Target, a DUF7768 domain-containing protein (possibly a single domain of it): MKKVFVCSPYRGNIEKNTKRAVFAARVICNCGYIPVVPHLYFTQFLNDEDQFERIRGIEYGIELMKECDQLWLLGPEISKGMEYELEIAKEIRIPVILYDEELRRLNPKTLVLDERVDDRFLSIIKGLNCE

Starting nanobody binder, numbered sequentially along the chain: QVQLVETGGGLVQAGGSLRLSCVASGGTSSIRSMGWFRQAPGKERDFVAGIVTRYGDTYYQDSVKGRFTISRDNAKNTVYLQMNSLKPEDTAVYYCKASPKFFSFGERDAGVWGRGTLVTVSS

Predicted starting complex, target first:
């Protein structure tokens, strides 16, 4: 059964970010796939406000990503924790699907012209195996 | 193979400052983080400070936060530890570590160690 890693922000507006991640997880389930959403899970027992517990959560998420078949990048905001995940995603060549703020799929071939993303987003995703 | 050389240790009075340097050589392209650990006599080797070399993000043990600053010069494959407001309890052998992981807080995490440099803080 296909496992899909959700790469999305947690910090900032935690309520909004959590709801968005939950919605993405439900869509993945409806596709017949297994959602892997680190910040919905690890924040239940690791304190994100504790520097070392946050780092441990990021490391655990990276280990889980290595066992996933696909990564959904919920952009256009990319947090520091996501940058670490995406660097590993580039290394392992995991297939990546890009999504905008409204969870609509972005087209990698026309991203340069897309007003929903900026130069920072384009720079960070450079080298990802985008579909 | 990565090799690490620490310099800058010595004897200093409480309240004083020291700057440690760690130069990495060899297969340095595999390094994702560098950091400092310390080992006081009879104690385990404990994390002090770390830096993610590509992004420059820094992390500190709580007892040194605000007093110590880790920094990097990627062109020279060098990391620095600026130690201010030194206390007698900072006395230890300071070890540089280079790791293929973004974060390496445990002595047993993957990585390569330097030989260490002694810092002694007198009261």
């Amino acid at each position: 059964m296909k496992k899909v890693f959700v790469c999305s922000p947690y910090r900032g507006n935690i309520e909004k970010n959590t709801k968005r991640a939950v919605f993405a997880a439900r869509v993945i389930c409806n596709c017949g796939y297994i959602p892997v959403v680190p910040h919905l899970y690890f924040t239940q027992f690791l304190n994100d406000e504790d520097q070392f517990e946050r780092i441990r959560g990021i490391e655990y998420g990276i280990e889980l990503m290595k066992e996933c078949d696909q990564l959904w990048l919920l952009g256009p905001e990319i947090s520091k924790g996501m940058e670490y995940e995406l660097e590993i995603a580039k290394e392992i060549r995991i297939p990546v699907i890009l999504y905008d703020e409204e969870l609509r799929r972005l087209n990698p071939k026309t991203l340069v012209l897309d007003e929903r993303v900026d130069d920072r987003f384009l720079s960070i995703i450079k080298g990802l195996n985008c579909e | 193979q990565v090799q690490l050389v620490e310099t800058g240790g010595g004897l200093v009075q409480a309240g004083g400052s020291l700057r440690l340097s760690c130069v990495a050589s060899g297969g340095t392209s595999s390094i994702r983080s560098m950091g400092w650990f310390r080992q006081a006599p009879g104690k385990e080797r404990d994390f002090v400070a770390g830096i993610v070399t590509r992004y420059g993000d820094t992390y500190y043990q709580d007892s040194v936060k605000g007093r110590f600053t880790i920094s990097r010069d990627n062109a020279k494959n060098t990391v620095y530890l600026q130690m201010n407001s030194l206390k007698p309890e900072d006395t230890a052998v300071y070890y540089c570590k280079a790791s293929p992981k973004f974060f390496s807080f445990g002595e047993r995490d993957a990585g390569v160690w330097g030989r260490g440099t002694l810092v002694t803080v007198s009261s």

All structures and effects described here came from computational prediction and may not reflect real binding.

## Design 1: A110D

Once A110D was introduced, the predicted interaction with the target persisted essentially unaltered. Neither alanine nor aspartate made lasting target contact from this CDR3 position, so the added charge apparently had nothing to act on. The starting design remained the baseline.

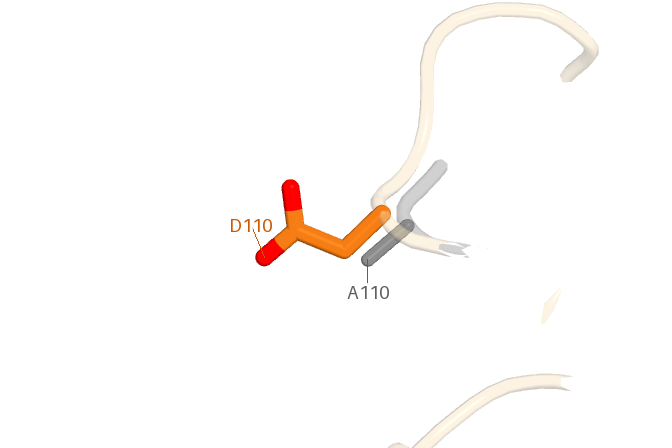
A110D, with no target residue near enough to draw; close-ups show old side chains in gray, new ones in orange and target residues in blue. Here and below, any dashes link polar atoms that lie close in one sampled model; the text follows the consensus of the predictions, so the two can differ.

## Design 2: D57L+F102L

With D57L+F102L, binding dropped sharply, per the model, and no reliable pose emerged. In the baseline, CDR2's D57 formed a salt bridge with target K80 and a hydrogen bond with target Y84, while CDR3's F102 packed against target I62, Y84, E87 and I88. Leucine offers neither the charge nor the flat ring, so either replacement could have been responsible.

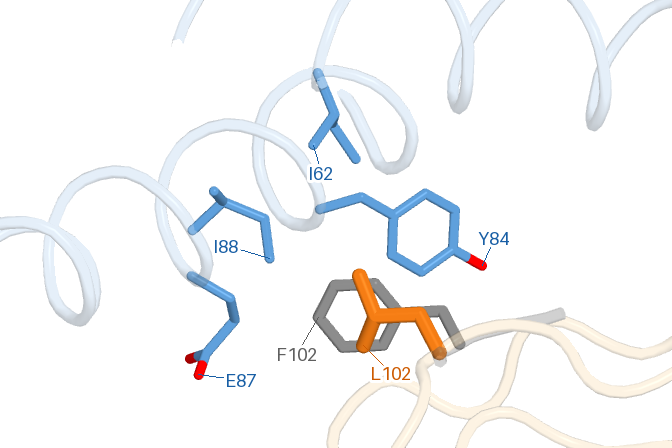
F102L with target I62, Y84, E87 and I88.

## Design 3: R32S+R54T

When R32S+R54T was modeled, the complex was greatly destabilized. CDR1's R32 had formed salt bridges with target E87 and E91, and CDR2's R54 with E87. Serine and threonine kept no stable target contact, and binder F102 also left target I62. Short, neutral side chains probably could neither reach nor complement this acidic stretch of helix.

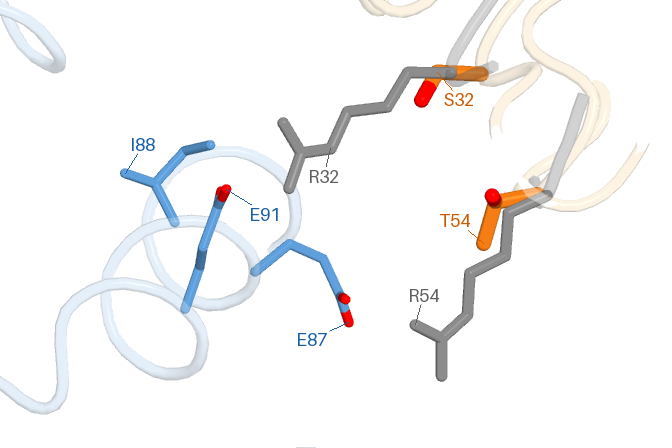
R32S+R54T with target E87, I88 and E91.

## Design 4: R32I+F102V

Evaluated next, R32I+F102V was predicted to bind far more weakly than the baseline. The binder could not be placed with confidence, leaving the new contacts unknown. Isoleucine cannot pair with the target's glutamates as R32 did, and valine is much smaller than the F102 ring. Both losses plausibly mattered, but they could not be separated.

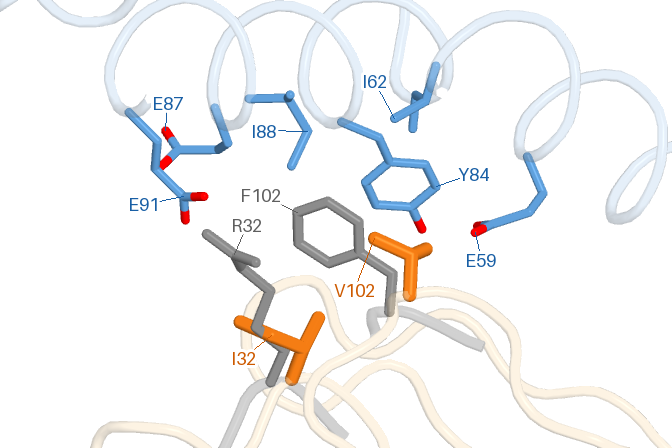
R32I+F102V with target E59, I62, Y84, E87, I88 and E91.

## Design 5: D57G

Once D57G was introduced, the predicted interaction weakened greatly. Glycine lost the salt bridge to target K80 and the hydrogen bond to target Y84, which it now only grazed. Binder R32 also lost its bridge to target E87. This lone replacement suggested that the aspartate was an anchor, its carboxylate suited to both a lysine's charge and a tyrosine's hydroxyl.

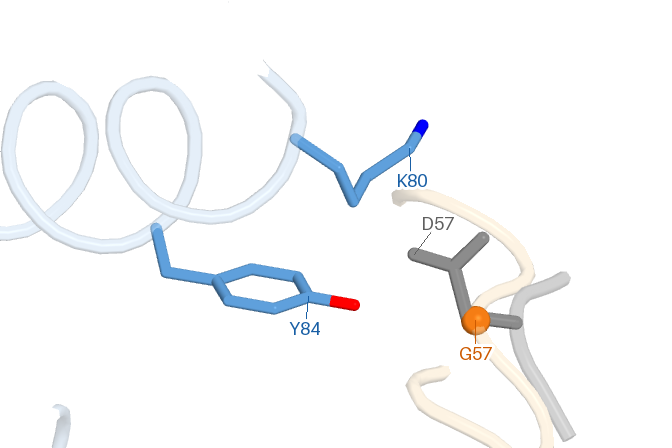
D57G with target K80 and Y84.

## Design 6: F102M

With F102M, modeled binding fell steeply. Methionine still packed against target Y84, E87 and I88 but no longer reached I62, and binder R54 came near the like-charged target K90. These modest shifts did not fully explain so large a fall. A flexible chain may simply have filled the site less well than a rigid aromatic ring.

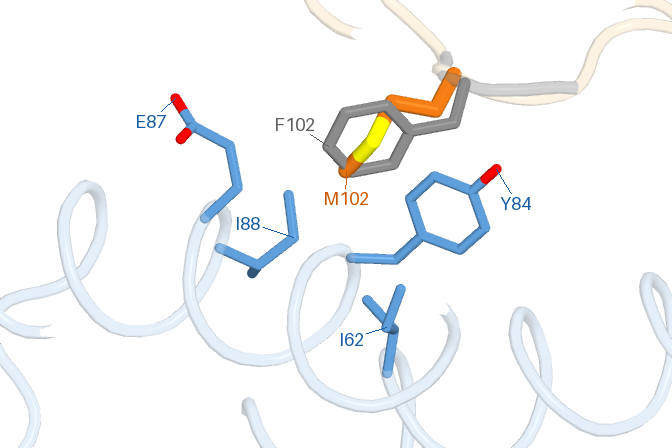
F102M with target I62, Y84, E87 and I88.

## Design 7: F103D

When F103D was modeled, the complex was about as stable as before. In CDR3, F103 had rested on target I55, E59 and Y84, and aspartate retained I55 and E59. Binder R54 lost its salt bridge to target E87, but neighboring F102 gained packing on I55 and E59, perhaps compensating for the missing ring. The replacement was not kept.

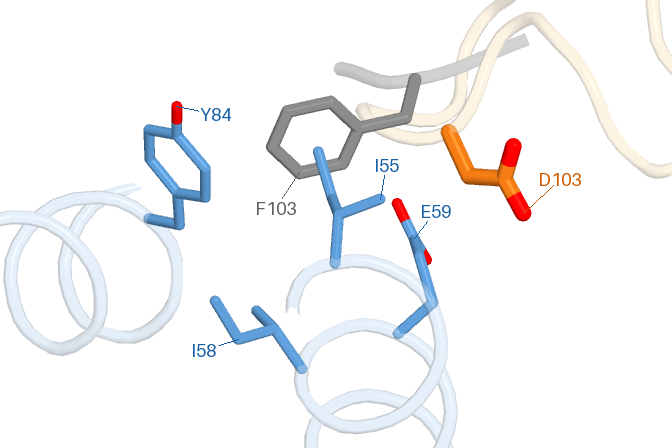
F103D with target I55, I58, E59 and Y84.

## Design 8: V52A+D57F

On evaluation, V52A+D57F was expected to bind much more weakly than the baseline, and its pose was uncertain. CDR2's V52 had packed on target Y84, the same tyrosine that D57 hydrogen-bonded. Alanine offers less packing surface, and phenylalanine cannot make the aspartate's polar bonds, so the pair may have undermined the hold on Y84 and K80 together.

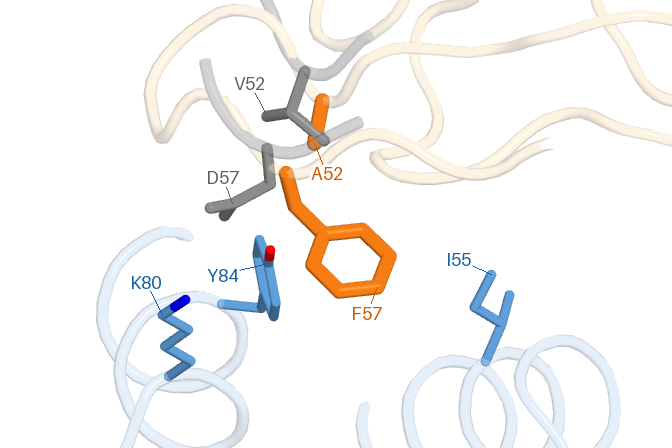
V52A+D57F with target I55, K80 and Y84.

## Design 9: R32G+D57E

Once R32G+D57E was introduced, the predicted interaction weakened severely, with no dependable pose. Glycine removed the side chain that had paired with target E87 and E91. Glutamate preserved the charge of binder D57, but its extra length may have fitted poorly between target K80 and Y84. The design could not show whether glutamate alone would be tolerated.

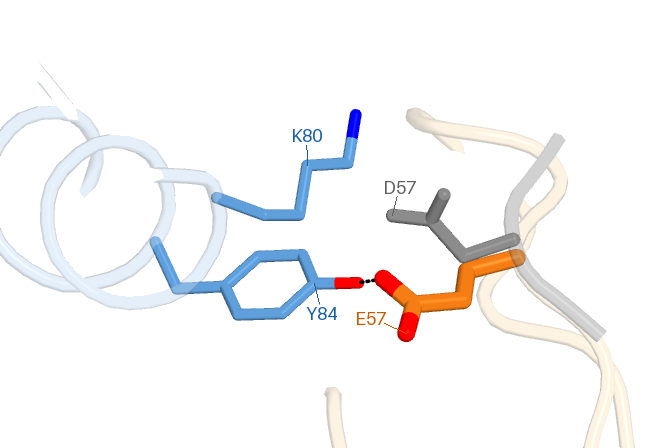
D57E with target K80 and Y84.

## Design 10: Y55W+K101D

With Y55W+K101D, binding rose, per the model. CDR2's Y55 had packed on target Y84 and E87 and hydrogen-bonded to E87. Tryptophan kept that packing, extended it to target E83 and hydrogen-bonded to E83 instead. Its broader ring, with an NH donor, plausibly suited this surface, although the accompanying CDR3 replacement prevented firm credit. Binder position 101 had no persistent target contact before or after.

The gain came even though binder R32 lost target E87, F102 lost target I62, and R54 approached target K90, so those shifts were not necessarily damaging. This design became the baseline.

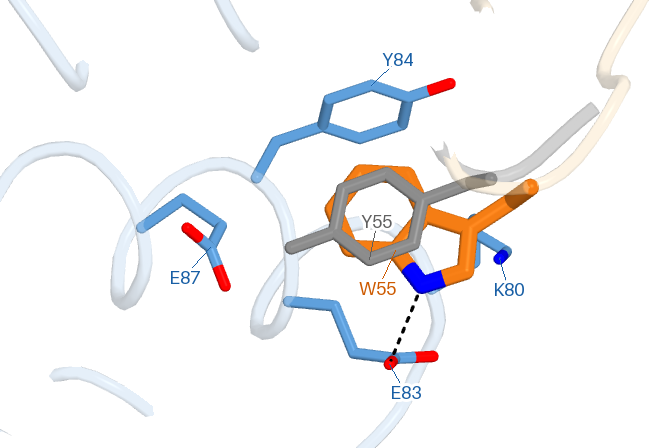
Y55W with target K80, E83, Y84 and E87.

## Design 11: R32K+R54K

When R32K+R54K was modeled, the complex was stabilized. Binder K32 kept the salt bridge to target E91. Binder K54 kept the bridge to target E87 and added packing against it, while still lying near target K90. Unlike serine and threonine, lysine preserved both reach and positive charge, and it may have fitted more snugly than arginine. Both replacements entered the baseline, their separate contributions unknown.

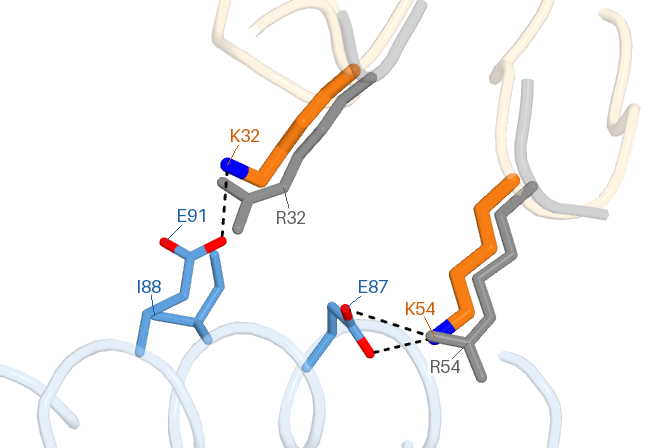
R32K+R54K with target E87, I88 and E91.

## Design 12: F105Y

Evaluated on that background, F105Y was predicted to bind more strongly. CDR3's F105 had packed on target F52 and I55. Tyrosine retained these contacts and also packed against and hydrogen-bonded to target E59. The likely lesson was that a ring at the edge of a hydrophobic patch can profit from a hydroxyl when an acceptor lies within reach. Y105 joined the baseline.

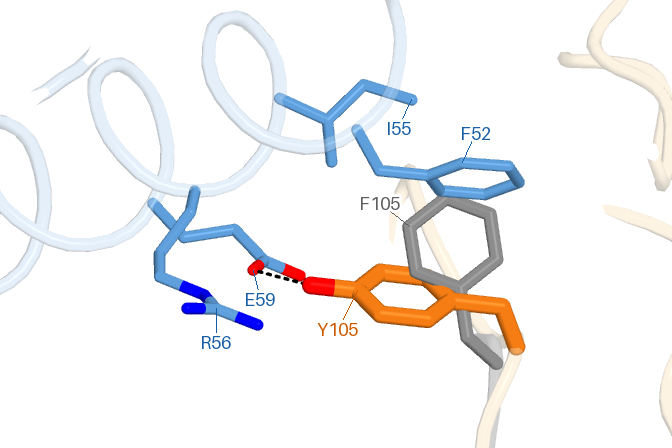
F105Y with target F52, I55, R56 and E59.

## Design 13: Y105G

Once Y105G was introduced, the computed interaction weakened dramatically. Glycine gave up the packing on target F52, I55 and E59, along with the hydrogen bond, and may also have loosened the loop. Binder F102 regained target I62, which evidently did not make up for the loss.

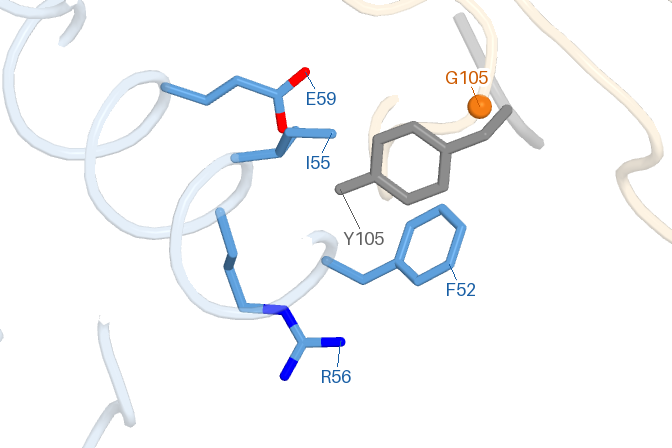
Y105G with target F52, I55, R56 and E59.

## Design 14: T58V+Y105S

With T58V+Y105S, predicted binding dropped heavily, and the model settled on no trustworthy pose. CDR2's T58 had only brushed target Q51, making the loss of Y105 the likelier, though unproven, cause. Serine has a hydroxyl, but no ring to cover target F52 and I55 or to carry that hydroxyl out to E59.

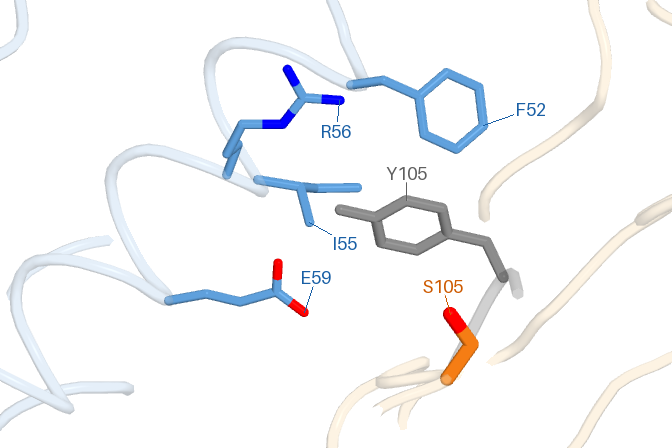
Y105S, laid onto the earlier design's pose, with target F52, I55, R56 and E59.

## Design 15: T58N+Y105N

When T58N+Y105N was modeled, the complex was destabilized. Binder N58, like threonine, made only glancing contact with target Q51. Binder N105 merely skimmed target F52 and I55 and lost E59, while F102 recovered target I62. A small polar amide was probably a poor substitute for the ring, though the contacts did not explain why this decline was milder than the previous two.

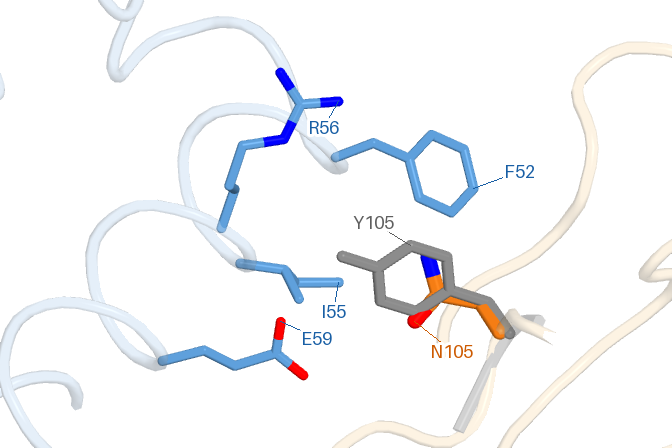
Y105N with target F52, I55, R56 and E59.

## Design 16: W55Y+Y105F

On evaluation, W55Y+Y105F was predicted to bind far more weakly than the baseline. Binder Y55 packed on target E83 and Y84, but its hydrogen bond returned from E83 to E87, and binder K54 stopped packing on E87. Binder F105 held target F52 and I55 but lost E59. Both positions stayed aromatic, suggesting that ring shape and hydrogen-bond placement also mattered.

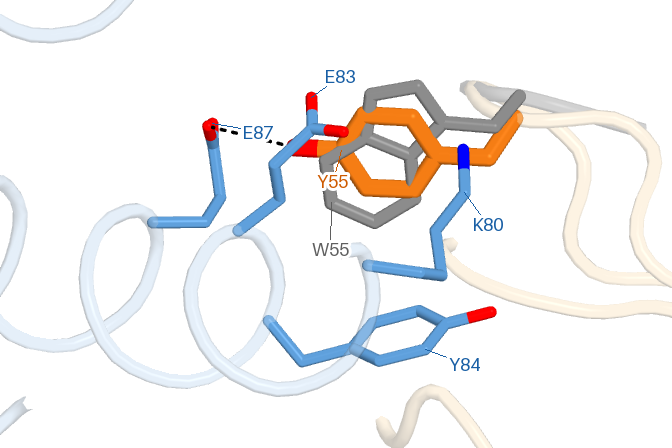
W55Y with target K80, E83, Y84 and E87.

## Design 17: D57W+Y59M

Once D57W+Y59M was introduced, the predicted interaction weakened markedly and no convincing pose remained. Tryptophan put a bulky, neutral ring where binder D57 had paired with target K80. Methionine removed the CDR2 ring that had packed on target Q51 and I55. Given the effect of D57G, losing the aspartate may have sufficed, leaving the role of Y59 unresolved.

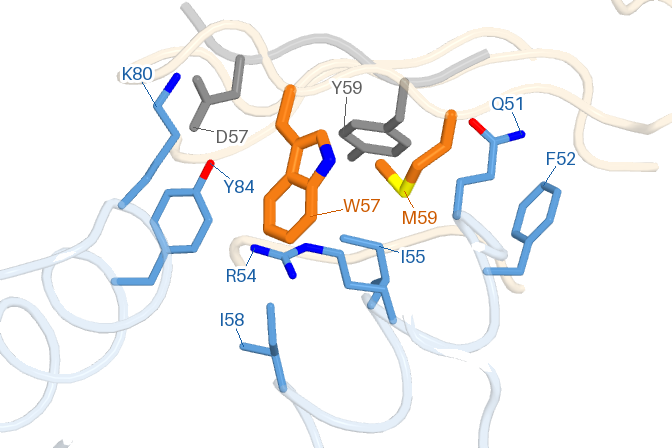
D57W+Y59M with target Q51, F52, R54, I55, I58, K80 and Y84.

## Design 18: D101K

With D101K, binding held about steady, per the model. Neither residue made sustained target contact. Because this reversed half of Design 10 at no evident cost, it pointed to Y55W as the source of that gain. The baseline kept D101.

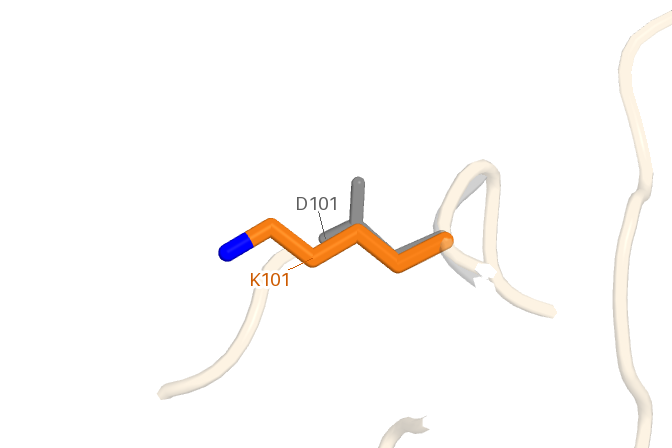
D101K, with no target residue near enough to draw.

## The final design

Design 12 was the best overall, carrying R32K+R54K+Y55W+K101D+F105Y. It had a confidently modeled interface and was predicted to bind far better than the starting nanobody.

Final sequence: QVQLVETGGGLVQAGGSLRLSCVASGGTSSIKSMGWFRQAPGKERDFVAGIVTKWGDTYYQDSVKGRFTISRDNAKNTVYLQMNSLKPEDTAVYYCKASPDFFSYGERDAGVWGRGTLVTVSS

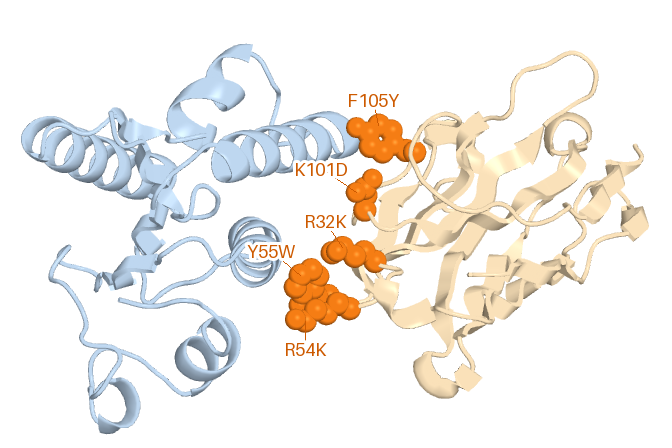
The final complex, with the target in pale blue, the binder in pale orange and side chains that differ from the start as orange spheres.

## What the predictions favored

Along the target helix running from K80 to E91, the predictions favored matching charges combined with aromatic packing. Binder position 57 called for aspartate, to engage target K80 and Y84. Binder positions 32 and 54 suited long, positive side chains facing target E91 and E87, with paired lysines preferred. Tryptophan at binder 55 covered target E83, Y84 and E87, and phenylalanine at binder 102 lay against Y84, E87 and I88.

On the target's other helix, the predictions favored tyrosine at binder 105, covering F52 and I55 while hydrogen-bonding to E59. Binder F47 on target F52, V52 on target Y84, Y59 on target Q51 and I55, and the Y60 backbone bond to Q51 completed the interface, but none was tested alone. Binder positions 101 and 110, and even the contacting 103, tolerated the replacements tried.

The predictions argued against replacing binder D57, neutralizing positions 32 and 54 together, exchanging F102 for an aliphatic side chain, or shrinking Y105. They favored keeping the existing charge pairs and choosing rings that both pack on the helices and offer a hydrogen bond to a neighboring target glutamate.